Biochemist: The target is a META domain-containing protein from Brevibacterium, possibly just one domain of it. Its surface mixes hydroxyl groups, charges of both signs and hydrophobic side chains. How can a 91-residue minibinder cover the greasy parts while replacing the water around the polar ones?

Target sequence: MESSQQPTTQEPRSIVGTWGSDEKSHPYLTFSADGRVEGTDGCNGIFTSYEQTNDGAELEPYISTRRACVGIDPWLKDVTRVAMNGDELVAYSGSDRLGVLKREGDTPGPVHS

Starting binder: SLRKAKKVKANIEKEDSLREIFRNFIKDFLEEKELDKTVENMVSALKWMAKNDEPPFEMKLGGKLKLRVDVEMKDGKIVKLVMKAFSELGN

Predicted structure:
């Protein structure tokens, strides 16, 4: 038998995957298993690393681009940490709540087409 | 100025050359343990900007390090890079 069992605990789904918003500019963050984060605040790119926490992740200070965008609210641009709440990812800048992203790239059950 | 700007100009033959240039450029500003991940993030950022924007590009690395990155493209590849860094100490 090659199967190995760990004691079962209830834990949130993995942060790995893509979390985004339905708004027109489509801000998103993609967390990779190798510890990197890529995405956009809808205007500028976000490229950094993260450290997993009990309920989400803390993001390292990140490389961002510095273009100006008219008609876009880049509310995600100052994100420093995120917390998972089911299929939602709540984004923060320090203690300030910025907004909410929804899981896009890791749906429970079969992968969609 | 209390701190000097750092500048590099280089021809790029392949992606590993880009990684080496980034590493040598930023090693004076970051801890050794942060270099590998930061280099990969800079490469990803540069590729994204090359597809989504026009040079010169601007980046802000953690802390207060600002970069201005100008590139020359040939056949969809980066072939030259000029990069300048300024720290945010003000002067």
């Amino acid at each position: 038998m090659e199967s190995s069992q760990q004691p079962t605990t209830q834990e949130p789904r993995s942060i790995v995957g893509t979390w985004g918003s339905d708004e027109k500019s489509h801000p998103y963050l993609t967390f990779s298993a190798d510890g990197r984060v890529e995405g956009t605040d809808g205007c500028n790119g976000i490229f950094t690393s993260y450290e997993q926490t009990n309920d989400g992740a803390e993001l390292e200070p990140y490389i961002s681009t510095r273009r100006a965008c008219v008609g876009i609210d880049p509310w995600l641009k100052d994100v420093t940490r995120v917390a998972m709440n089911g299929d939602e990812l709540v984004a923060y800048s320090g203690s300030d709540r910025l907004g909410v992203l929804k899981r896009e790239g890791d749906t429970p059950g079969p992968v969609h087409s | 100025s209390l701190r000097k700007a750092k500048k590099v100009k280089a021809n790029i033959e392949k992606e590993d050359s880009l990684r080496e240039i980034f590493r040598n450029f930023i090693k004076d500003f970051l801890e050794e343990k942060e270099l590998d991940k930061t280099v990969e993030n800079m490469v990803s950022a540069l590729k994204w900007m090359a597809k989504n924007d026009e040079p010169p590009f601007e980046m802000k690395l953690g802390g207060k390090l600002k970069l201005r990155v100008d590139v020359e493209m040939k056949d969809g590849k980066i072939v030259k890079l000029v990069m300048k860094a300024f720290s945010e100490l003000g002067n």

Structural biologist: Every structure and binding effect here is computed, and none is measured. Each step makes replacements in the reference, the best binder so far. Initially that is the starting design, which has no reliable pose on the target.

Biochemist: Is the K37R/A45P variant predicted to bind less well than the reference?

Structural biologist: Yes, less well. Both positions lie in the binder's second helix, which proline might distort. Neither design docks convincingly, so contacts offer no explanation.

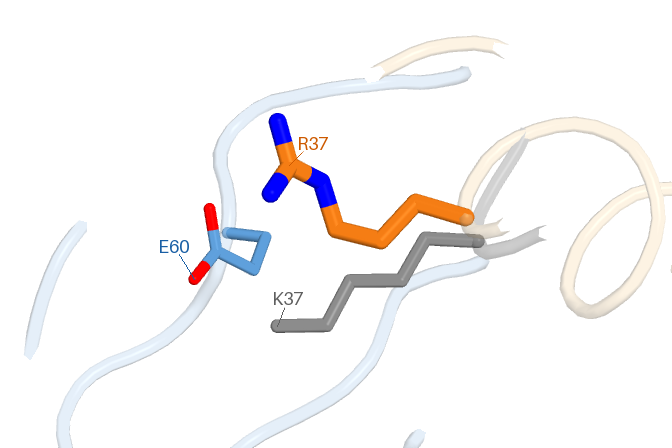
K37R near target E60, with the old binder overlaid on the new pose, the old side chain gray, the new one orange and target residues blue. Throughout, dashed lines are the polar contacts of just the one model drawn; some don't hold up in repeat predictions, and the text doesn't count them.

Biochemist: Is K60D/L89E expected to be deleterious to binding?

Structural biologist: No, it looks neutral. It adds negative charge to the binder's second strand and a loop, but the pose stays uncertain. The starting design remains the reference.

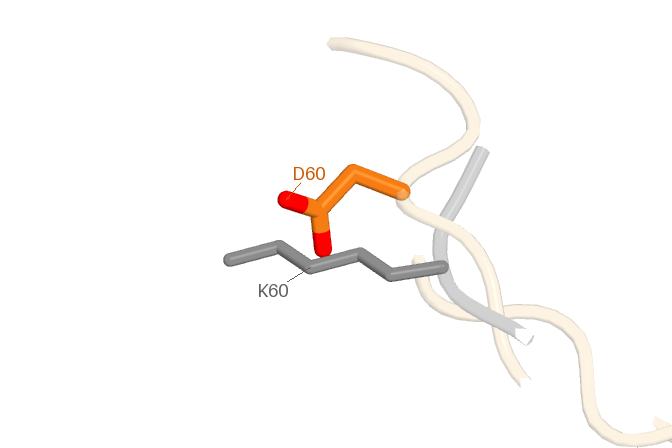
K60D, with the old binder overlaid on the new pose and no target residue near enough to draw.

Biochemist: Would I regret ordering E54Y/P56A?

Structural biologist: No, predicted binding improves greatly, and this becomes the reference. A credible pose appears. Binder Y54, in a loop, hydrogen-bonds to the backbone of target C43 and rests against target N44, T65 and R67. Binder A56, in the second strand, forms a backbone hydrogen bond with target R66. Alanine has the amide hydrogen that proline lacks, which may permit strand pairing, though this step cannot separate the replacements.

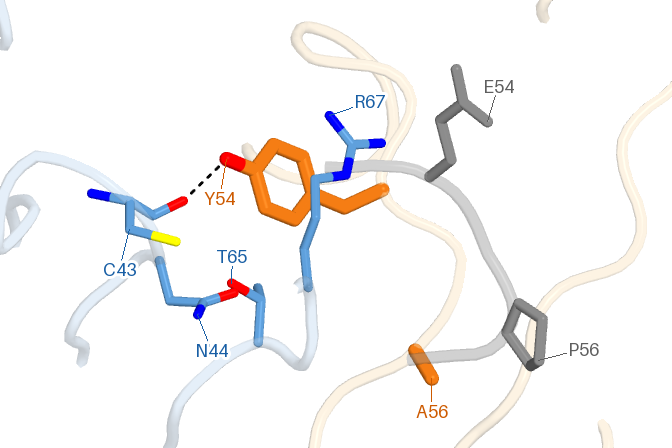
E54Y/P56A beside target C43, N44, T65 and R67, with the old binder overlaid on the new pose.

Biochemist: Assess whether N41Q/E58R is likely to gain or lose affinity.

Structural biologist: Likely to lose a great deal, and the pose becomes unreliable. Binder N41 lay against target F47 and T48 and hydrogen-bonded to target S49. Binder E58 paired with the backbone of target S64 and formed a salt bridge with target R66. Arginine there would face a like charge, a plausible cause, although the longer glutamine may contribute.

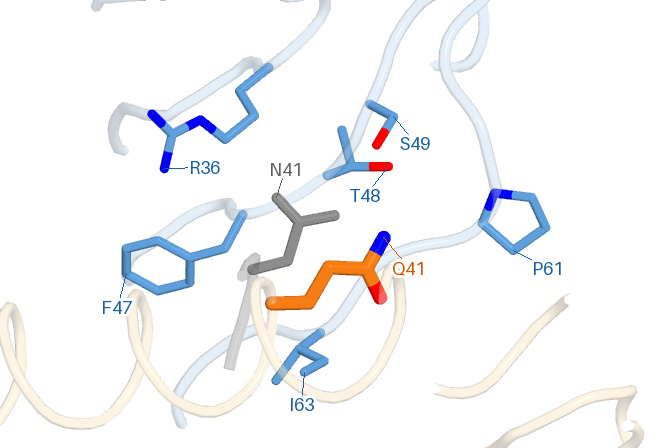
N41Q among target R36, F47, T48, S49, P61 and I63.

Biochemist: Does N52M/D53E bind less well in the model?

Structural biologist: Yes, much less well. Binder N52, at the helix end, only grazed target R67, while the backbone of binder D53 hydrogen-bonded to it. Neither new residue keeps a stable contact, and binder R68 now approaches the like-charged target R66. Binder Y54 gains a hydrogen bond to that same R67, evidently without compensating.

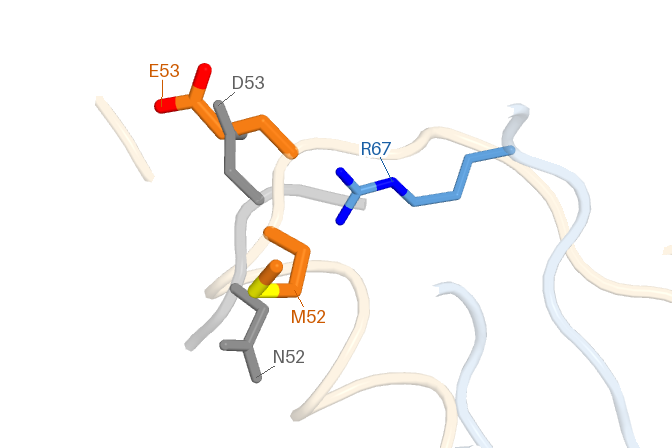
N52M/D53E beside target R67.

Biochemist: Is F57Q/M59L predicted to be deleterious?

Structural biologist: Yes, strongly. In the binder's strand, F57 covered target I63 and T65, and M59 also met I63. Glutamine shifts to target T65 and R67, while leucine touches I63 and T65. Despite some new contacts, the hydrogen bonds to target S49 and C43 disappear. I suspect a polar amide substitutes poorly for a ring lying on isoleucine.

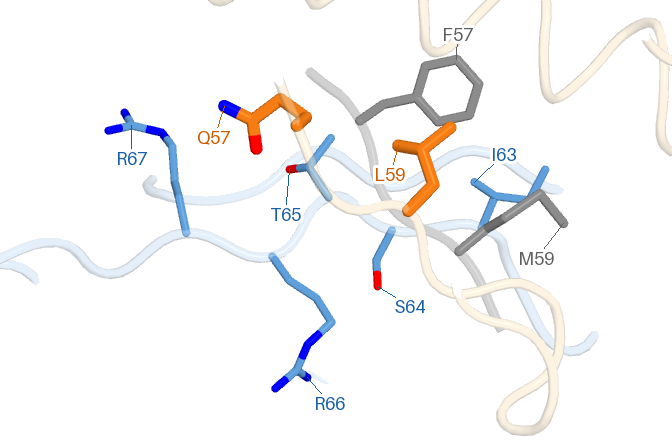
F57Q/M59L along target I63 through R67, with the old binder overlaid on the new pose.

Biochemist: Is A45L/F57T an order I'd regret?

Structural biologist: Probably; computed binding gets much worse. Binder A45 sat against target F47, and leucine also reaches target I63 and S64. Binder T57 keeps target T65 and hydrogen-bonds to the backbone of target R66, but leaves I63. The backbone pairing of binder A56 and E58 is lost. Extra helix bulk and the missing ring could each unseat the strand.

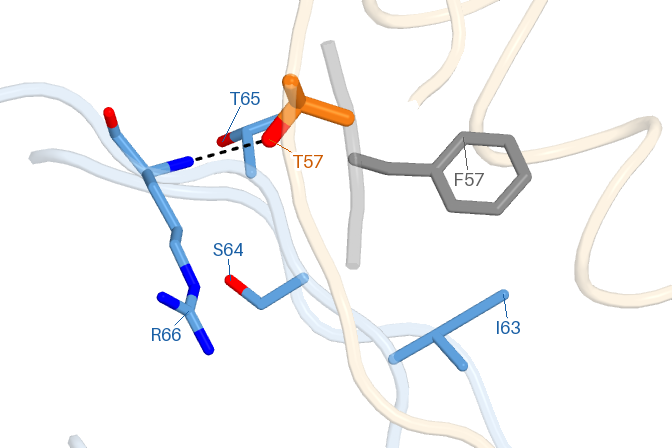
F57T beside target I63, S64, T65 and R66.

Biochemist: Is P55N/A56P likely to gain or lose affinity?

Structural biologist: Likely to lose heavily. Binder P55 only brushed target R66 and R67, and asparagine makes no lasting contact. Restoring proline at 56 removes the backbone hydrogen bond to target R66, and binder D53, Y54 and F57 lose contacts too. That supports the idea that position 56 needs its amide hydrogen.

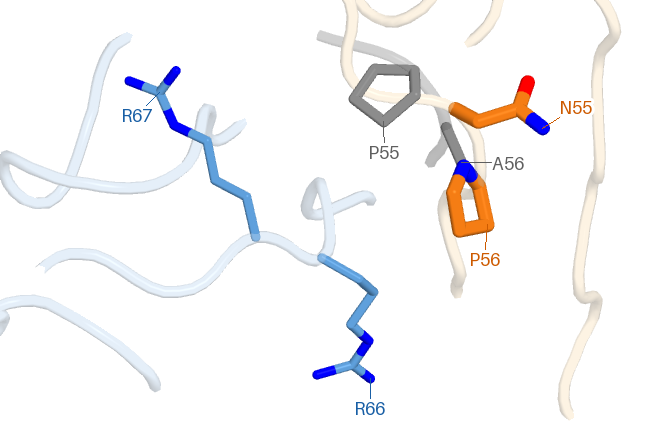
P55N/A56P beside target R66 and R67.

Biochemist: Is E40D/M42V expected to bind less well than the reference?

Structural biologist: Yes, far less well. Binder residue 40 skims target R36 either way, valine meets target I63 as methionine did, and binder A45 gains contact with I63. The contacts don't explain the loss. Both new residues favor helices less, which might matter in this helix.

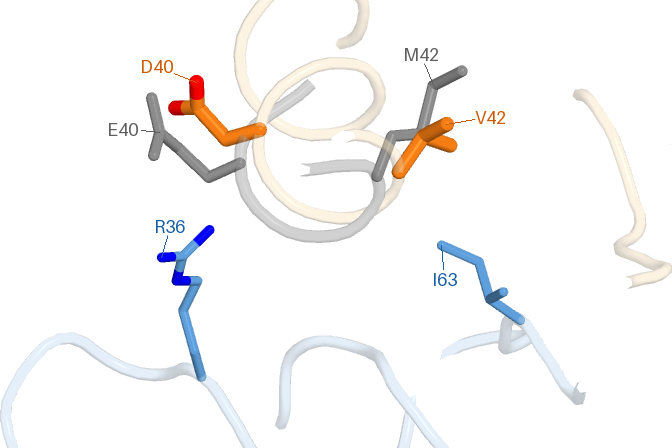
E40D/M42V near target R36 and I63.

Biochemist: Do the predictions make Y54E/P55K deleterious?

Structural biologist: No, advantageous, and it becomes the reference. Binder E54 gives up tyrosine's contacts with target C43 and N44, but hydrogen-bonds to target T65 and forms a salt bridge with target R67. Binder K55 has no persistent partner. In the helix, binder S44 now meets target F47, and binder W48 moves from target T65 to T40. Since glutamate is the starting residue, tyrosine is unnecessary for docking, which points toward P56A as the earlier advance.

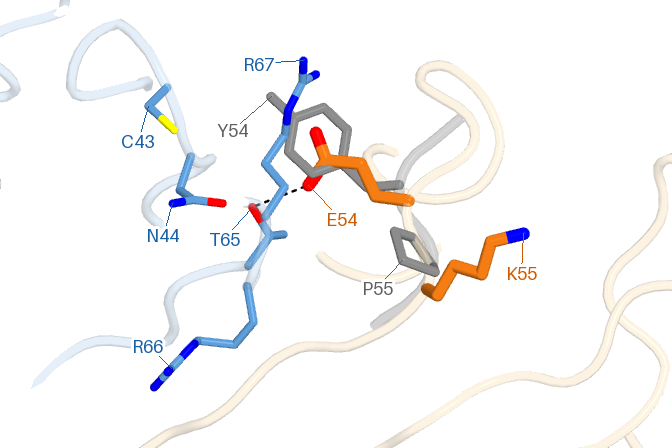
Y54E/P55K beside target C43, N44, T65, R66 and R67.

Biochemist: Would I regret E40F/E54D, binding-wise?

Structural biologist: Not really; predicted binding is about unchanged, and the reference stays. Binder F40 leans on target R36 as glutamate did. Binder D54 loses the hydrogen bond to target T65 but keeps the salt bridge with target R67. The charge may matter more than the reach.

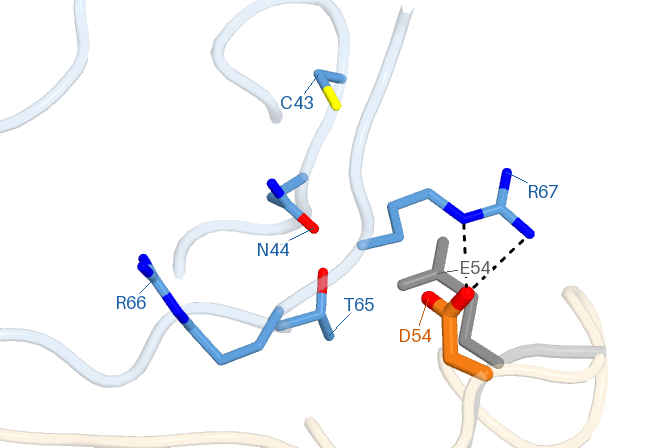
E54D beside target C43, N44, T65, R66 and R67.

Biochemist: Assess the likely affinity change for N41E/K60P.

Structural biologist: A likely gain, making this the reference. Binder E41 leaves target F47, stays on T48 and hydrogen-bonds to the backbone of S49. Binder K37 trades its salt bridge with target E60 for a hydrogen bond to target S49. Binder K60 had no regular contact, whereas proline settles against target P61, a small nonpolar match. Either replacement could be responsible.

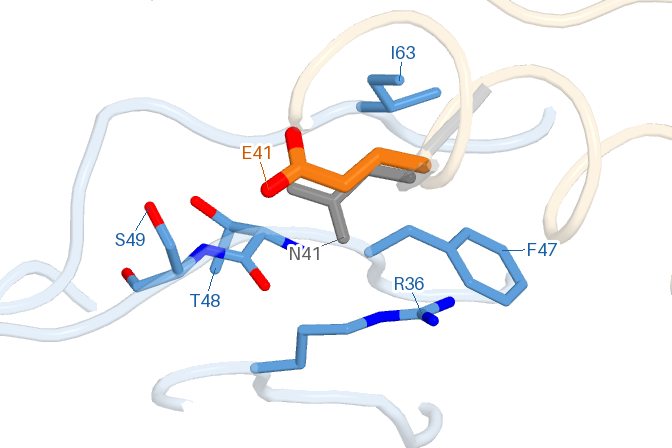
N41E among target R36, F47, T48, S49 and I63.

Biochemist: Is A45W/P60Y modelled to bind less well?

Structural biologist: Yes, much less well, with no dependable pose. Binder A45 fitted against target F47, and binder P60 against target P61. Both become large aromatics. As with leucine at 45, I suspect crowding, though tyrosine may share the blame.

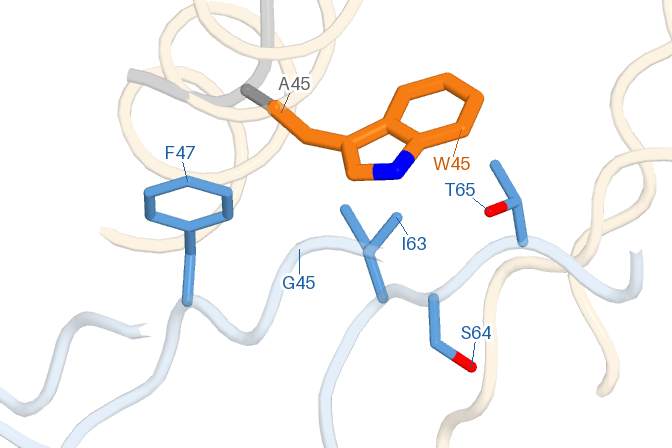
A45W among target G45, F47, I63, S64 and T65.

Biochemist: Is W48Y/A56Y deleterious in the predictions?

Structural biologist: Yes, severely. Binder W48 spanned target T40, G45 and F47; tyrosine keeps the latter residues but swaps T40 for T65. Binder Y56 retains the backbone bond to target R66 and adds packing against it, while binder S44 loses its hydrogen bond to target E38. Glycine leaves room for a broad ring, so tryptophan may fill this patch better, but the replacements are not isolated.

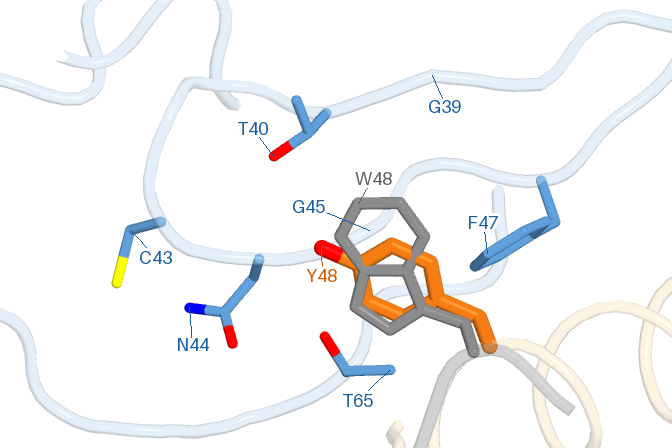
W48Y near target T40, G45, F47 and T65.

Biochemist: Would I regret ordering S44Y/A45F?

Structural biologist: Probably; expected binding falls sharply and no trustworthy pose remains. Binder S44 hydrogen-bonded to target E38, and both small residues nestled against target F47. Adding rings here plausibly holds the helix away from the surface.

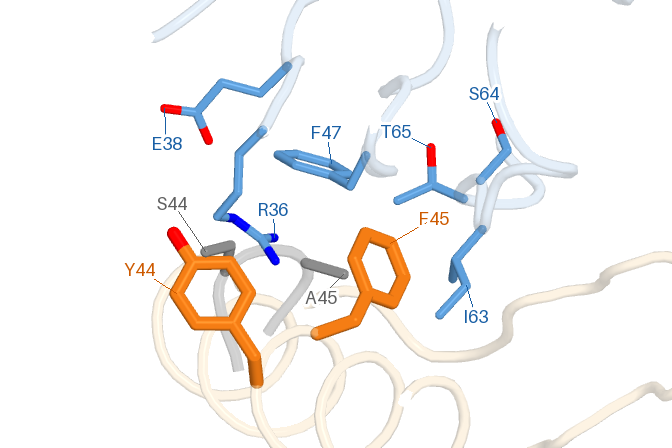
S44Y/A45F near target R36, E38, F47 and I63.

Biochemist: Is E41D/E58D likely to gain or lose affinity?

Structural biologist: Likely to lose a lot. Binder D58 preserves glutamate's backbone pairing with target S64 and salt bridge with target R66. Binder D41 stays on target T48 but exchanges the S49 backbone bond for a salt bridge with target R36. Binder K37 also leaves target S49, and binder S44 leaves target E38 and F47, suggesting a less well seated helix.

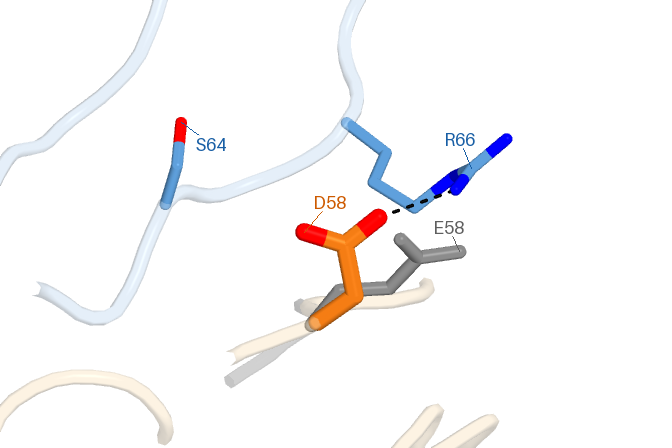
E58D beside target S64 and R66.

Biochemist: Is K37L/E58D predicted to bind less well than the reference?

Structural biologist: Yes, far less well. Binder L37 touches target R36 and S49 but cannot make lysine's hydrogen bond to S49. Binder D58 again keeps its contacts, and binder S44 again loses target E38. The shared E58D is suspect, perhaps because aspartate suits strands poorly, but it never appears alone.

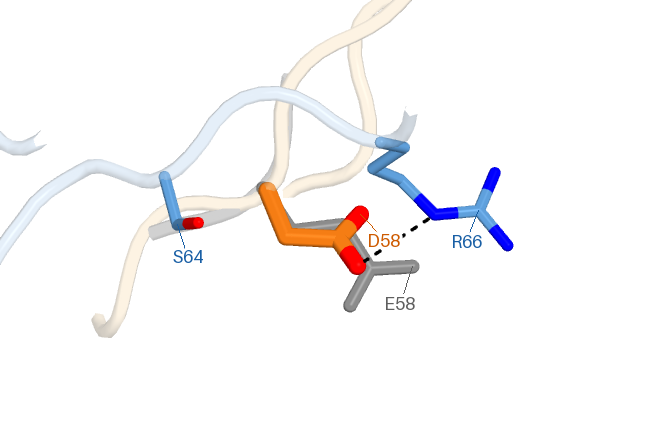
E58D next to target S64 and R66.

Biochemist: Which design is best overall?

Structural biologist: The one carrying N41E/P55K/P56A/K60P relative to the start. Its predicted binding is far better, with a confidently modelled interface.

Final binder: SLRKAKKVKANIEKEDSLREIFRNFIKDFLEEKELDKTVEEMVSALKWMAKNDEKAFEMPLGGKLKLRVDVEMKDGKIVKLVMKAFSELGN

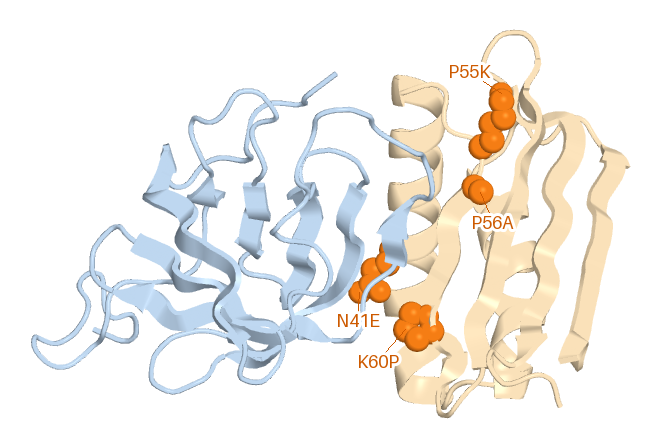
The final complex, with the target pale blue, the binder pale orange and side chains differing from the start as orange spheres.

Biochemist: So what does this target want from a binder?

Structural biologist: The predictions favor a strand and a helix working together, though paired replacements leave individual assignments tentative. The binder's strand pairs with the backbone of target S64 and R66 through E58 and a non-proline residue at 56, preferably alanine. Binder F57, M59 and M42 give hydrophobic cover to target I63, and binder P60 meets target P61. Target R66 and R67 suit acidic partners: glutamate at binder 58, and glutamate or aspartate at 54.

On the helix, the predictions favor small S44 and A45 against target F47, broad W48 over target G45, and polar K37 and E41 reaching target S49. They disfavor bulk at binder 44 and 45, proline at 56, a small or polar residue at 57, and arginine or aspartate at 58.